Interface substitutions in a nanobody designed against a bacterial acyl carrier protein

The target is a bacterial acyl carrier protein with the sequence: MKEYIPKIRAFIFENFLFDAEEDSLQNESSFLEQGIIDSTGVLELVEWLEEEFSITVDDDELIPENLDSVLLLSAYIDRKKQA

The starting binder is a nanobody (VHH) of 126 residues: QVQLVESGGGLVQPGGSLRLSCAASGFDPSRLTILLMGWFRQAPGQGLEAVAAIVVNDGSTYYADSVKGRFTISRDNSKNTLYLQMNSLRAEDTAVYYCAARVSSRDSPWNIESYWGQGTLVTVSS

Here is the predicted structure of the unmutated complex.
């Protein structure tokens, strides 16, 4: 499993899941379906990804397949860093 | 109509193996995109636990620590079938196992829905 998951989880809990218990977020859980992140929050997430991981999120990569859960984000970051 | 149907559960002795299958049907690729597929389980009196997942886009896999090294998730893209190979089974693996899919609608790409199977029982007992 990639080392990105703890950083992603910390960001989500700090910015979107205030005072929540660690087990309240499964790595597979949809941010959008569960209402954890809305459309404005997606932009904040992308800004954080670019800065934290030194990657560029292209316009055509701004899709739920890359962004909608801790697991999807971790896989996306891994793909961007190995490119 | 989107449906996930699990099979392959049953009674097995400790140390044994089972292979679960999840057949996905009713997915119209012109309308829906599957983001993530996975297996969840619920033991008697317990909450739902994520067991394993596969990212459909690139095939990346993730496992709960409790099953790492014993279980293997895989997907047959041509048949839209998800598998869970369970080896070295233990009594604590006894649970109802559910297949799940996270799906995006092409009409509203940011509207995410989850689909769940009805579950298949795995009993690990002497």
């Amino acid at each position: 499993m990639k080392e990105y998951i703890p950083k992603i989880r910390a960001f989500i809990f700090e910015n979107f899941l205030f005072d929540a218990e660690e087990d309240s977020l499964q790595n597979e859980s949809s941010f959008l379906e569960q209402g954890i992140i809305d459309s404005t929050g997606v932009l904040e997430l992308v800004e954080w990804l670019e800065e934290e991981f030194s990657i560029t999120v292209d316009d055509d990569e701004l899709i739920p397949e890359n962004l909608d859960s801790v697991l999807l984000l971790s896989a996306y970051i891994d793909r961007k860093k190995q490119a | 109509q989107v449906q996930l149907v699990e099979s392959g559960g049953g009674l097995v002795q400790p140390g044994g193996s089972l292979r679960l299958s999840c057949a996905a049907s009713g997915f119209d690729p012109s309308r829906l995109t599957i983001l993530l597929m996975g297996w969840f389980r619920q033991a008697p009196g317990q909450g739902l636990e994520a067991v394993a997942a596969i990212v459909v886009n690139d095939g990346s896999t993730y496992y709960a620590d409790s099953v790492k090294g014993r279980f293997t998730i895989s997907r047959d893209n041509s048949k839209n079938t998800l598998y869970l190979q369970m080896n070295s089974l233990r009594a604590e693996d006894t649970a109802v196992y559910y297949c799940a899919a996270r799906v995006s609608s092409r009409d509203s790409p940011w509207n995410i829905e989850s689909y769940w199977g009805q579950g298949t029982l795995v009993t690990v007992s002497s």

Residues are numbered sequentially along each chain, not by an antibody scheme. The site is mostly helical, with contributions from loops. It combines nonpolar target residues, including Leu32, Pro64, Leu71, Leu72 and Ala75, with the acidic Glu28, Glu33 and Glu65 and the basic Arg79. The nanobody meets this surface with all three complementarity-determining regions (CDRs) and part of its framework.

Each variant is made from, and compared with, the best design so far, called the incumbent. All structures and binding effects described here are computed, and only experiment could confirm them.

1. Changing asparagine 57 to isoleucine in CDR2 is predicted to strengthen binding, and the variant becomes the incumbent. Both side chains only graze target Glu65, Asn66 and Arg79, so local contacts do not explain the gain. Elsewhere, binder Arg102 acquires a salt bridge to target Glu33, which may contribute.

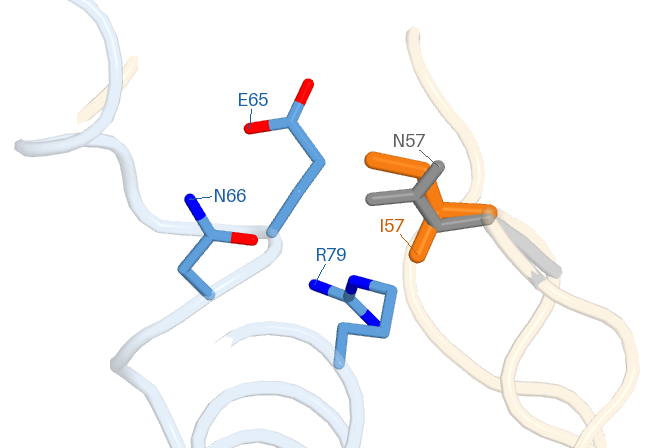
Asparagine 57 (gray) to isoleucine (orange), with target Glu65, Asn66 and Arg79 in blue. These views use one predicted model apiece and draw its polar contacts as dashes; the text counts only contacts that most of the models share.

2. The substitution of valine 55 to isoleucine in CDR2 leaves predicted affinity about the same. Valine rests against target Leu72 and Ala75, and the larger isoleucine also reaches Leu71. The added nonpolar contact brings no evident benefit, so Val55 stays.

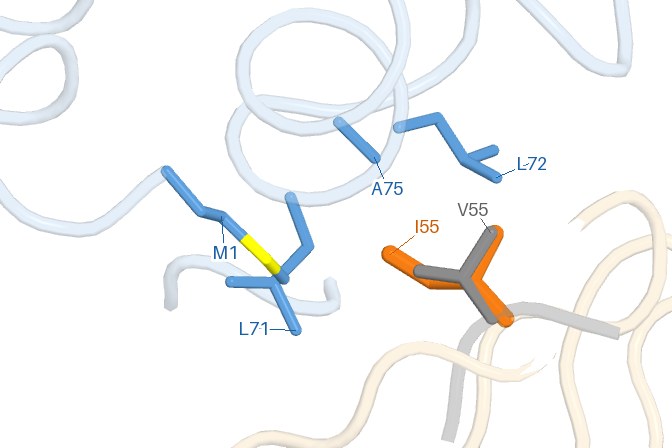
Valine 55 to isoleucine, with target Leu71, Leu72 and Ala75.

3. Changing serine 114 to asparagine in CDR3 is predicted to destabilize the complex severely. Serine hydrogen-bonds to target Glu33 through both backbone and side chain, whereas the variant has no reliably modelled binding mode. The longer amide probably fits this paired arrangement poorly, and serine is retained.

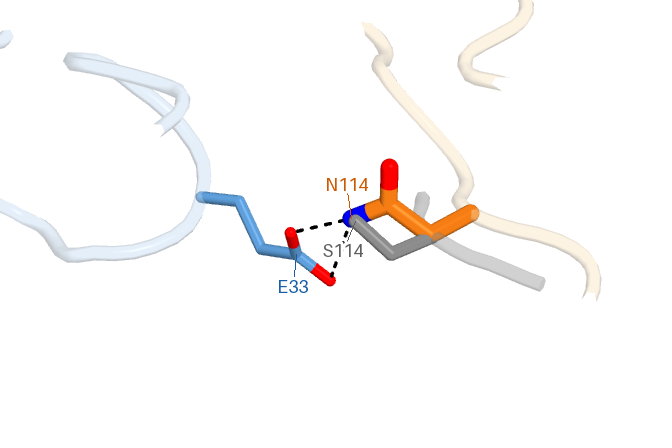
Serine 114 to asparagine, with target Glu33.

4. A variant taking aspartate 58 to serine in CDR2 ranks far worse and is set aside. Aspartate lies against target Arg79 and forms a salt bridge with it. The variant cannot be placed confidently on the target, plausibly because a neutral hydroxyl cannot replace that charge pairing.

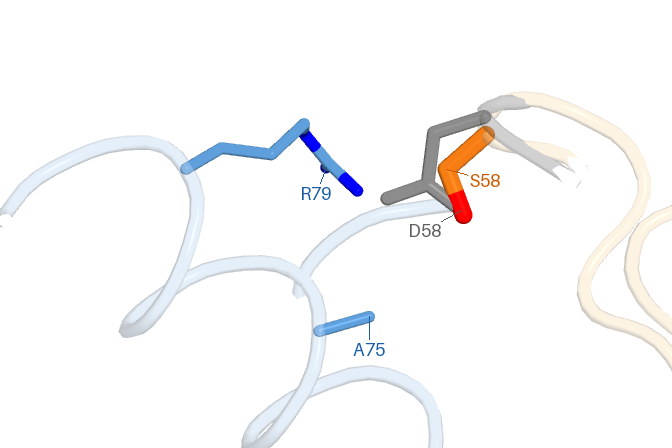
Aspartate 58 to serine, with target Ala75 and Arg79.

5. Shortening leucine 36 to valine in CDR1 is expected to reduce affinity. Leucine touches target Glu28, Leu71 and Leu72, while the variant's contacts are uncertain. Valine is also nonpolar but may lack the reach to span these residues, and the incumbent stands.

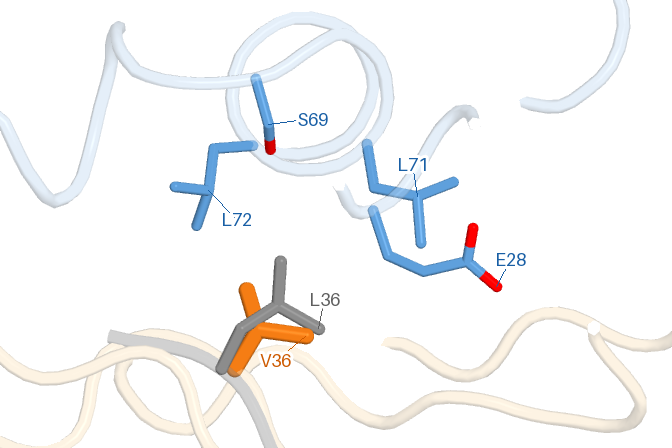
Leucine 36 to valine, with target Glu28, Leu71 and Leu72.

6. On changing isoleucine 112 to methionine in CDR3, predicted affinity decreases. Isoleucine sits against target Leu32, Glu33 and Pro64, and no dependable arrangement emerges for methionine. A compact, branched side chain may suit this patch better than a long, flexible one. Ile112 is kept.

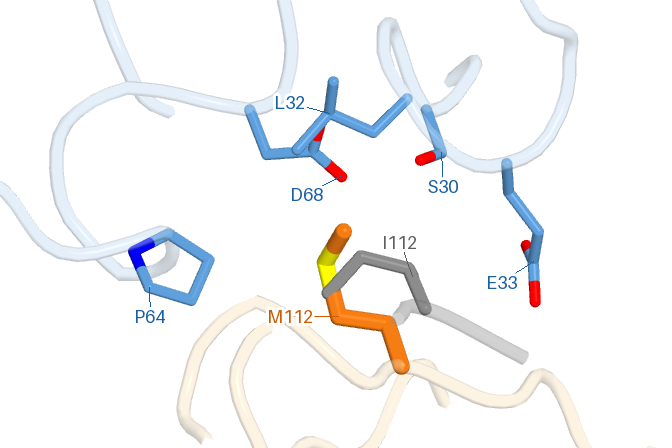
Isoleucine 112 to methionine, with target Leu32, Glu33 and Pro64.

7. The CDR3 substitution of serine 114 to tyrosine is predicted to weaken binding greatly and is not adopted. Serine's hydrogen bonds to target Glu33 give way to a poorly defined complex. Tyrosine retains a hydroxyl, but its bulky ring presumably holds that group too far from the backbone to serve the same role.

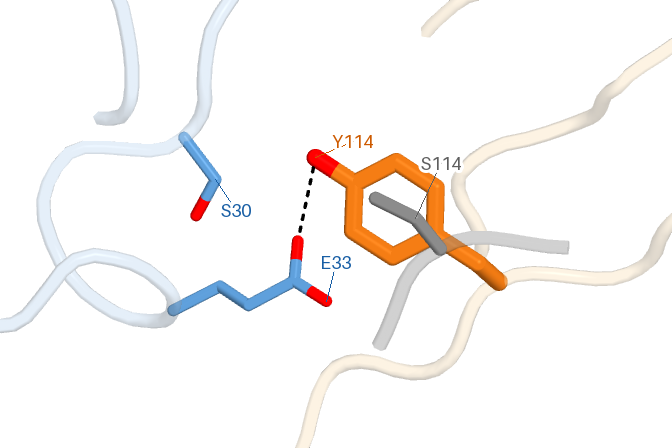
Serine 114 to tyrosine, with target Ser30 and Glu33.

8. With the change of leucine 36 to aspartate in CDR1, the design ranks far worse, so leucine remains. The variant's placement is unresolved, but a carboxylate in leucine's position would face target Glu28, Leu71 and Leu72. Charge repulsion and the loss of nonpolar contact could together explain why it fares worse than valine.

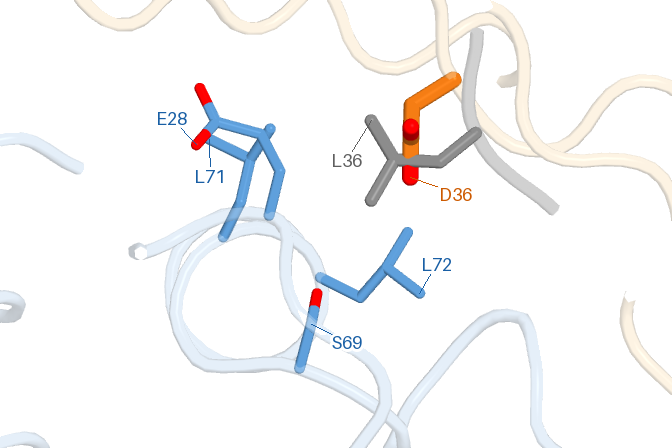
Leucine 36 to aspartate, with target Glu28, Leu71 and Leu72.

9. Changing valine 55 to glycine in CDR2 is expected to reduce affinity sharply. Glycine has no side chain to cover target Leu72 and Ala75, and the modelled complex becomes unreliable. Since isoleucine is tolerated, the position appears to need nonpolar bulk or the backbone restraint of a branched residue. The incumbent is unchanged.

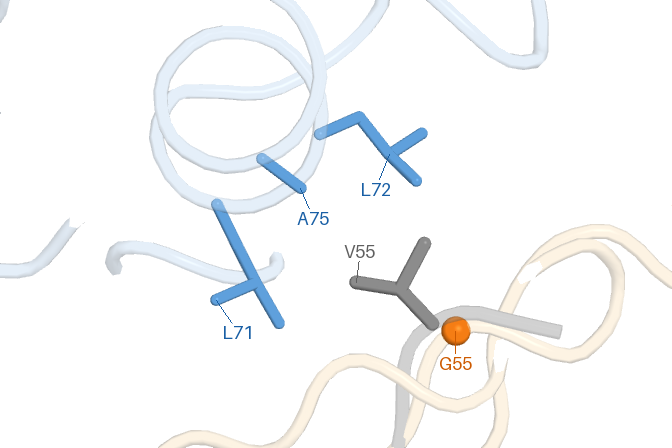
Valine 55 to glycine, with target Leu71, Leu72 and Ala75.

10. The substitution of leucine 35 to isoleucine in CDR1 is predicted to stabilize the complex and is carried forward. Leucine contacts target Pro64, Glu65 and Leu72, while isoleucine keeps only Pro64 and Glu65. The contacts therefore do not account for the improvement, although branching nearer the backbone might suit the local conformation.

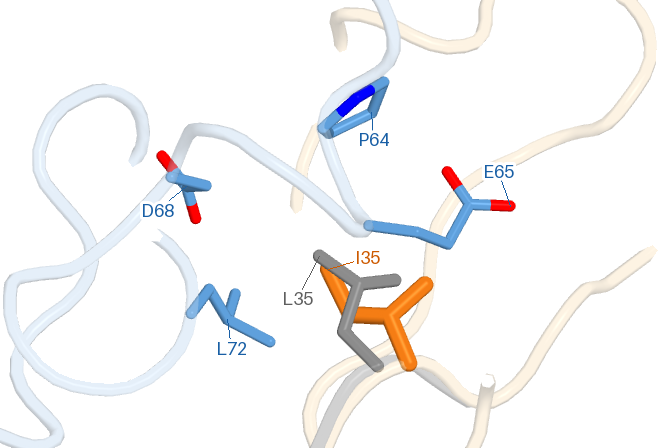
Leucine 35 to isoleucine, with target Pro64, Glu65 and Leu72.

11. Serine 114 to asparagine, now made in the incumbent carrying Ile35, ranks worse and is discarded. Here asparagine keeps a side-chain hydrogen bond to target Glu33, but the backbone bond is lost, as is the contact of binder Pro109 with target Pro64. This suggests that serine's small size helps CDR3 settle close to the target.

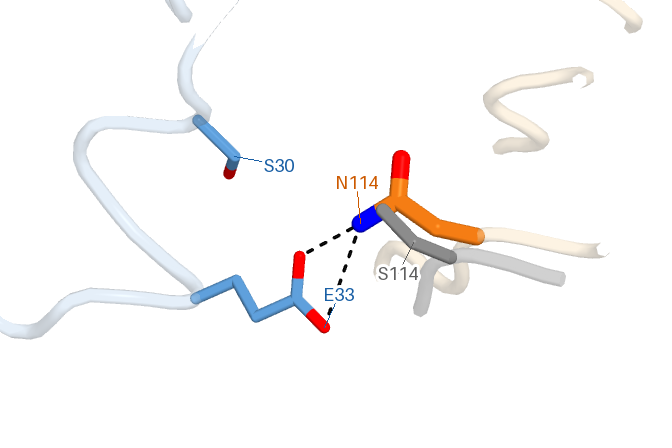
Serine 114 to asparagine, with target Ser30 and Glu33.

12. On changing threonine 33 to lysine in CDR1, predicted affinity increases. Threonine simply lies against target Glu65, whereas lysine preserves that contact and adds a salt bridge. Pairing a long, positive side chain with this acidic residue is the likely source of the gain, and the variant becomes the incumbent.

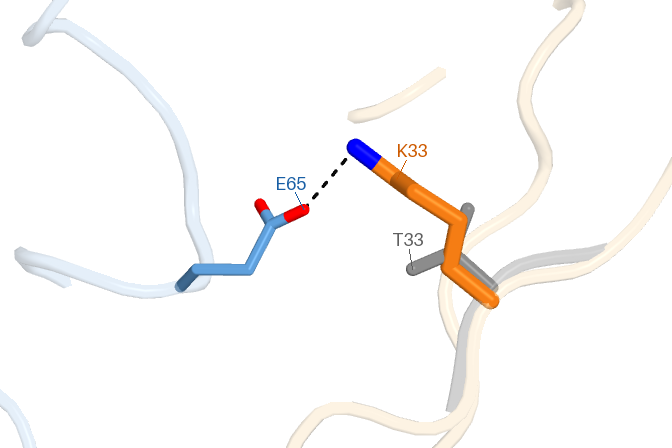
Threonine 33 to lysine, with target Glu65.

13. Changing tyrosine 62 to lysine in CDR2 is predicted to destabilize the complex greatly. In the incumbent, tyrosine hydrogen-bonds to target Asn27 and leans on Glu28 and Leu71; the variant's binding geometry is uncertain. A positive charge near target Glu28 apparently cannot compensate for the ring and its hydroxyl, and Tyr62 stays.

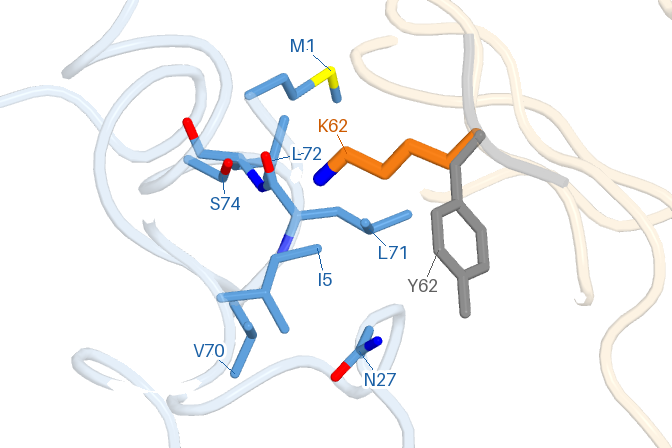
Tyrosine 62 to lysine, with the variant laid onto the earlier design's pose, near target Asn27, Leu71 and Leu72.

14. Aspartate 58 to serine, repeated with Lys33 and Ile35 in the binder, is expected to reduce affinity greatly. The acidic partner of target Arg79 is removed, and again no trustworthy complex results. The gains in CDR1 do not seem to make this salt bridge dispensable, and aspartate is retained.

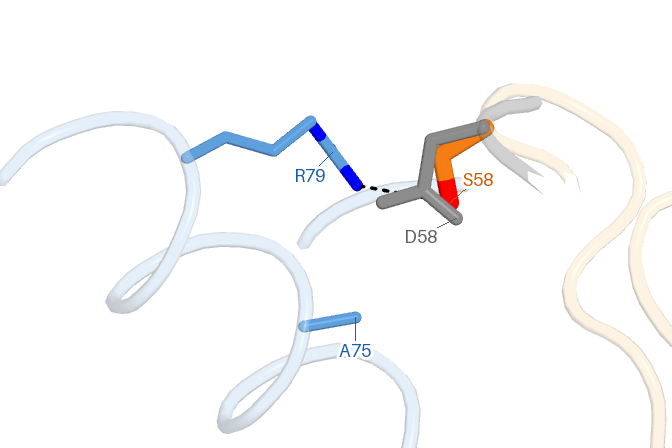
Aspartate 58 to serine, with target Ala75 and Arg79.

15. A variant taking serine 114 to lysine in CDR3 ranks far worse and is dropped. Lysine could in principle pair with target Glu33, but the variant has no well-defined position on the target. Serine's short-range hydrogen bonding appears to matter more here than complementary charge.

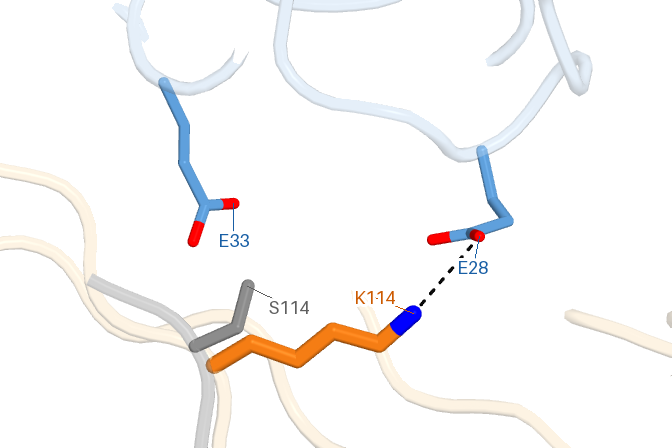
Serine 114 to lysine, with target Glu28 and Glu33.

16. The substitution of arginine 102 to glutamine in CDR3 is expected to enhance affinity and is carried forward. Glutamine preserves the hydrogen bond to the backbone of target Glu28 but gives up arginine's contact with Ser30. Binder Phe40 gains contact with target Glu28 as binder Tyr62 loses it, and binder Lys33 no longer nestles against target Glu65, though their salt bridge persists. A smaller hydrogen-bonding residue seems sufficient, but these mixed shifts identify no single cause.

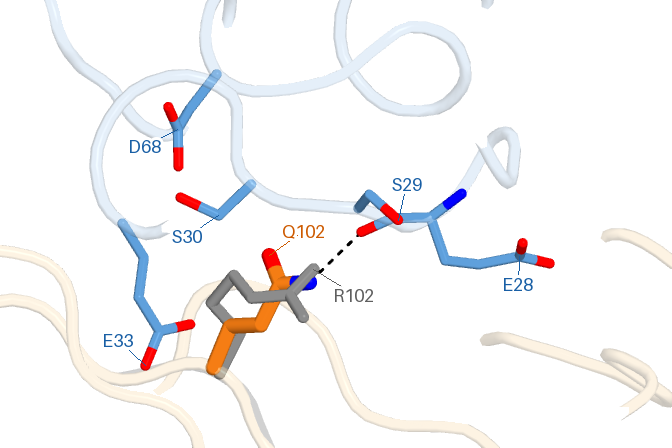
Arginine 102 to glutamine, with target Glu28, Ser30 and Glu33.

17. Changing aspartate 58 to methionine in CDR2 is predicted to weaken binding severely, and the incumbent stands. Methionine could lie along target Arg79 but cannot form aspartate's salt bridge, and its contacts cannot be assigned reliably. Together with the serine variants, this points to negative charge as the important property.

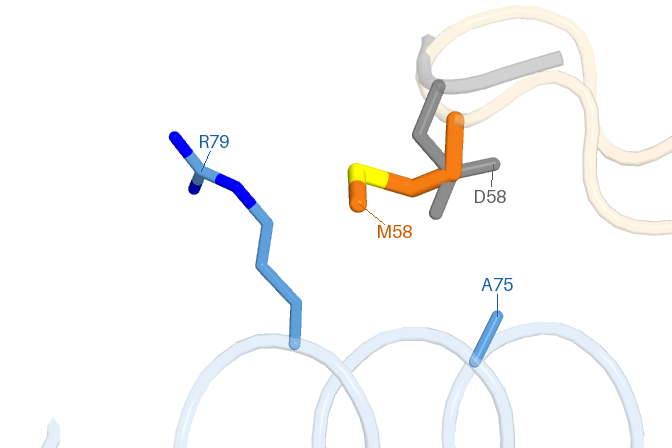
Aspartate 58 to methionine, with target Ala75 and Arg79.

The best design overall is variant 16, which ranks far better than the start in predicted binding. It combines threonine 33 to lysine, leucine 35 to isoleucine, asparagine 57 to isoleucine and arginine 102 to glutamine.

Its sequence is: QVQLVESGGGLVQPGGSLRLSCAASGFDPSRLKIILMGWFRQAPGQGLEAVAAIVVIDGSTYYADSVKGRFTISRDNSKNTLYLQMNSLRAEDTAVYYCAAQVSSRDSPWNIESYWGQGTLVTVSS

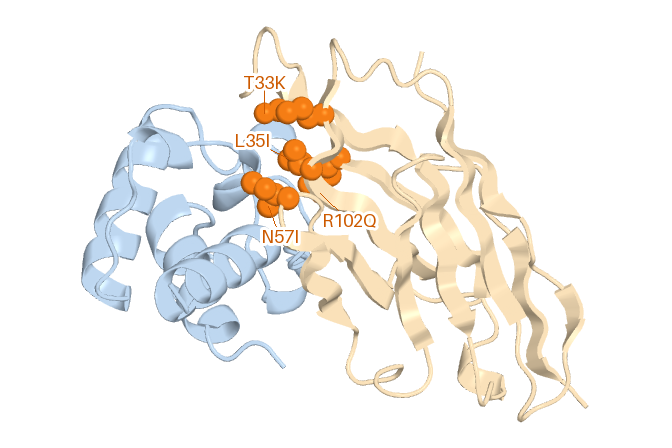
The whole final complex, with the target in pale blue, the binder in pale orange and the side chains that differ from the start as orange spheres.

Against this target, the predictions favor closely matched polar partners. These are an aspartate at binder position 58 for target Arg79, a serine at 114 for target Glu33, a lysine at 33 for target Glu65, and a glutamine at 102 for the backbone of target Glu28.

They also favor nonpolar and aromatic side chains of particular shapes. Binder Ile35 and Ile112 meet target Pro64, binder Leu36 meets target Glu28, and binder Ile57 lies beside target Glu65. Valine or isoleucine at 55 covers target Leu72 and Ala75, while tyrosine at 62 rests on target Leu71. Binder Trp110 contacts target Leu32, Val42, Leu62, Ile63 and Pro64, although no variant tests its contribution.

The predictions disfavor neutralizing binder position 58, enlarging 114, shortening 36 or making it acidic, removing the side chain at 55, and placing methionine at 112 or lysine at 62. A nearby target glutamate is not reason enough to introduce a positive charge: lysine is favored only where it adds a salt bridge without displacing an existing hydrogen bond to the target.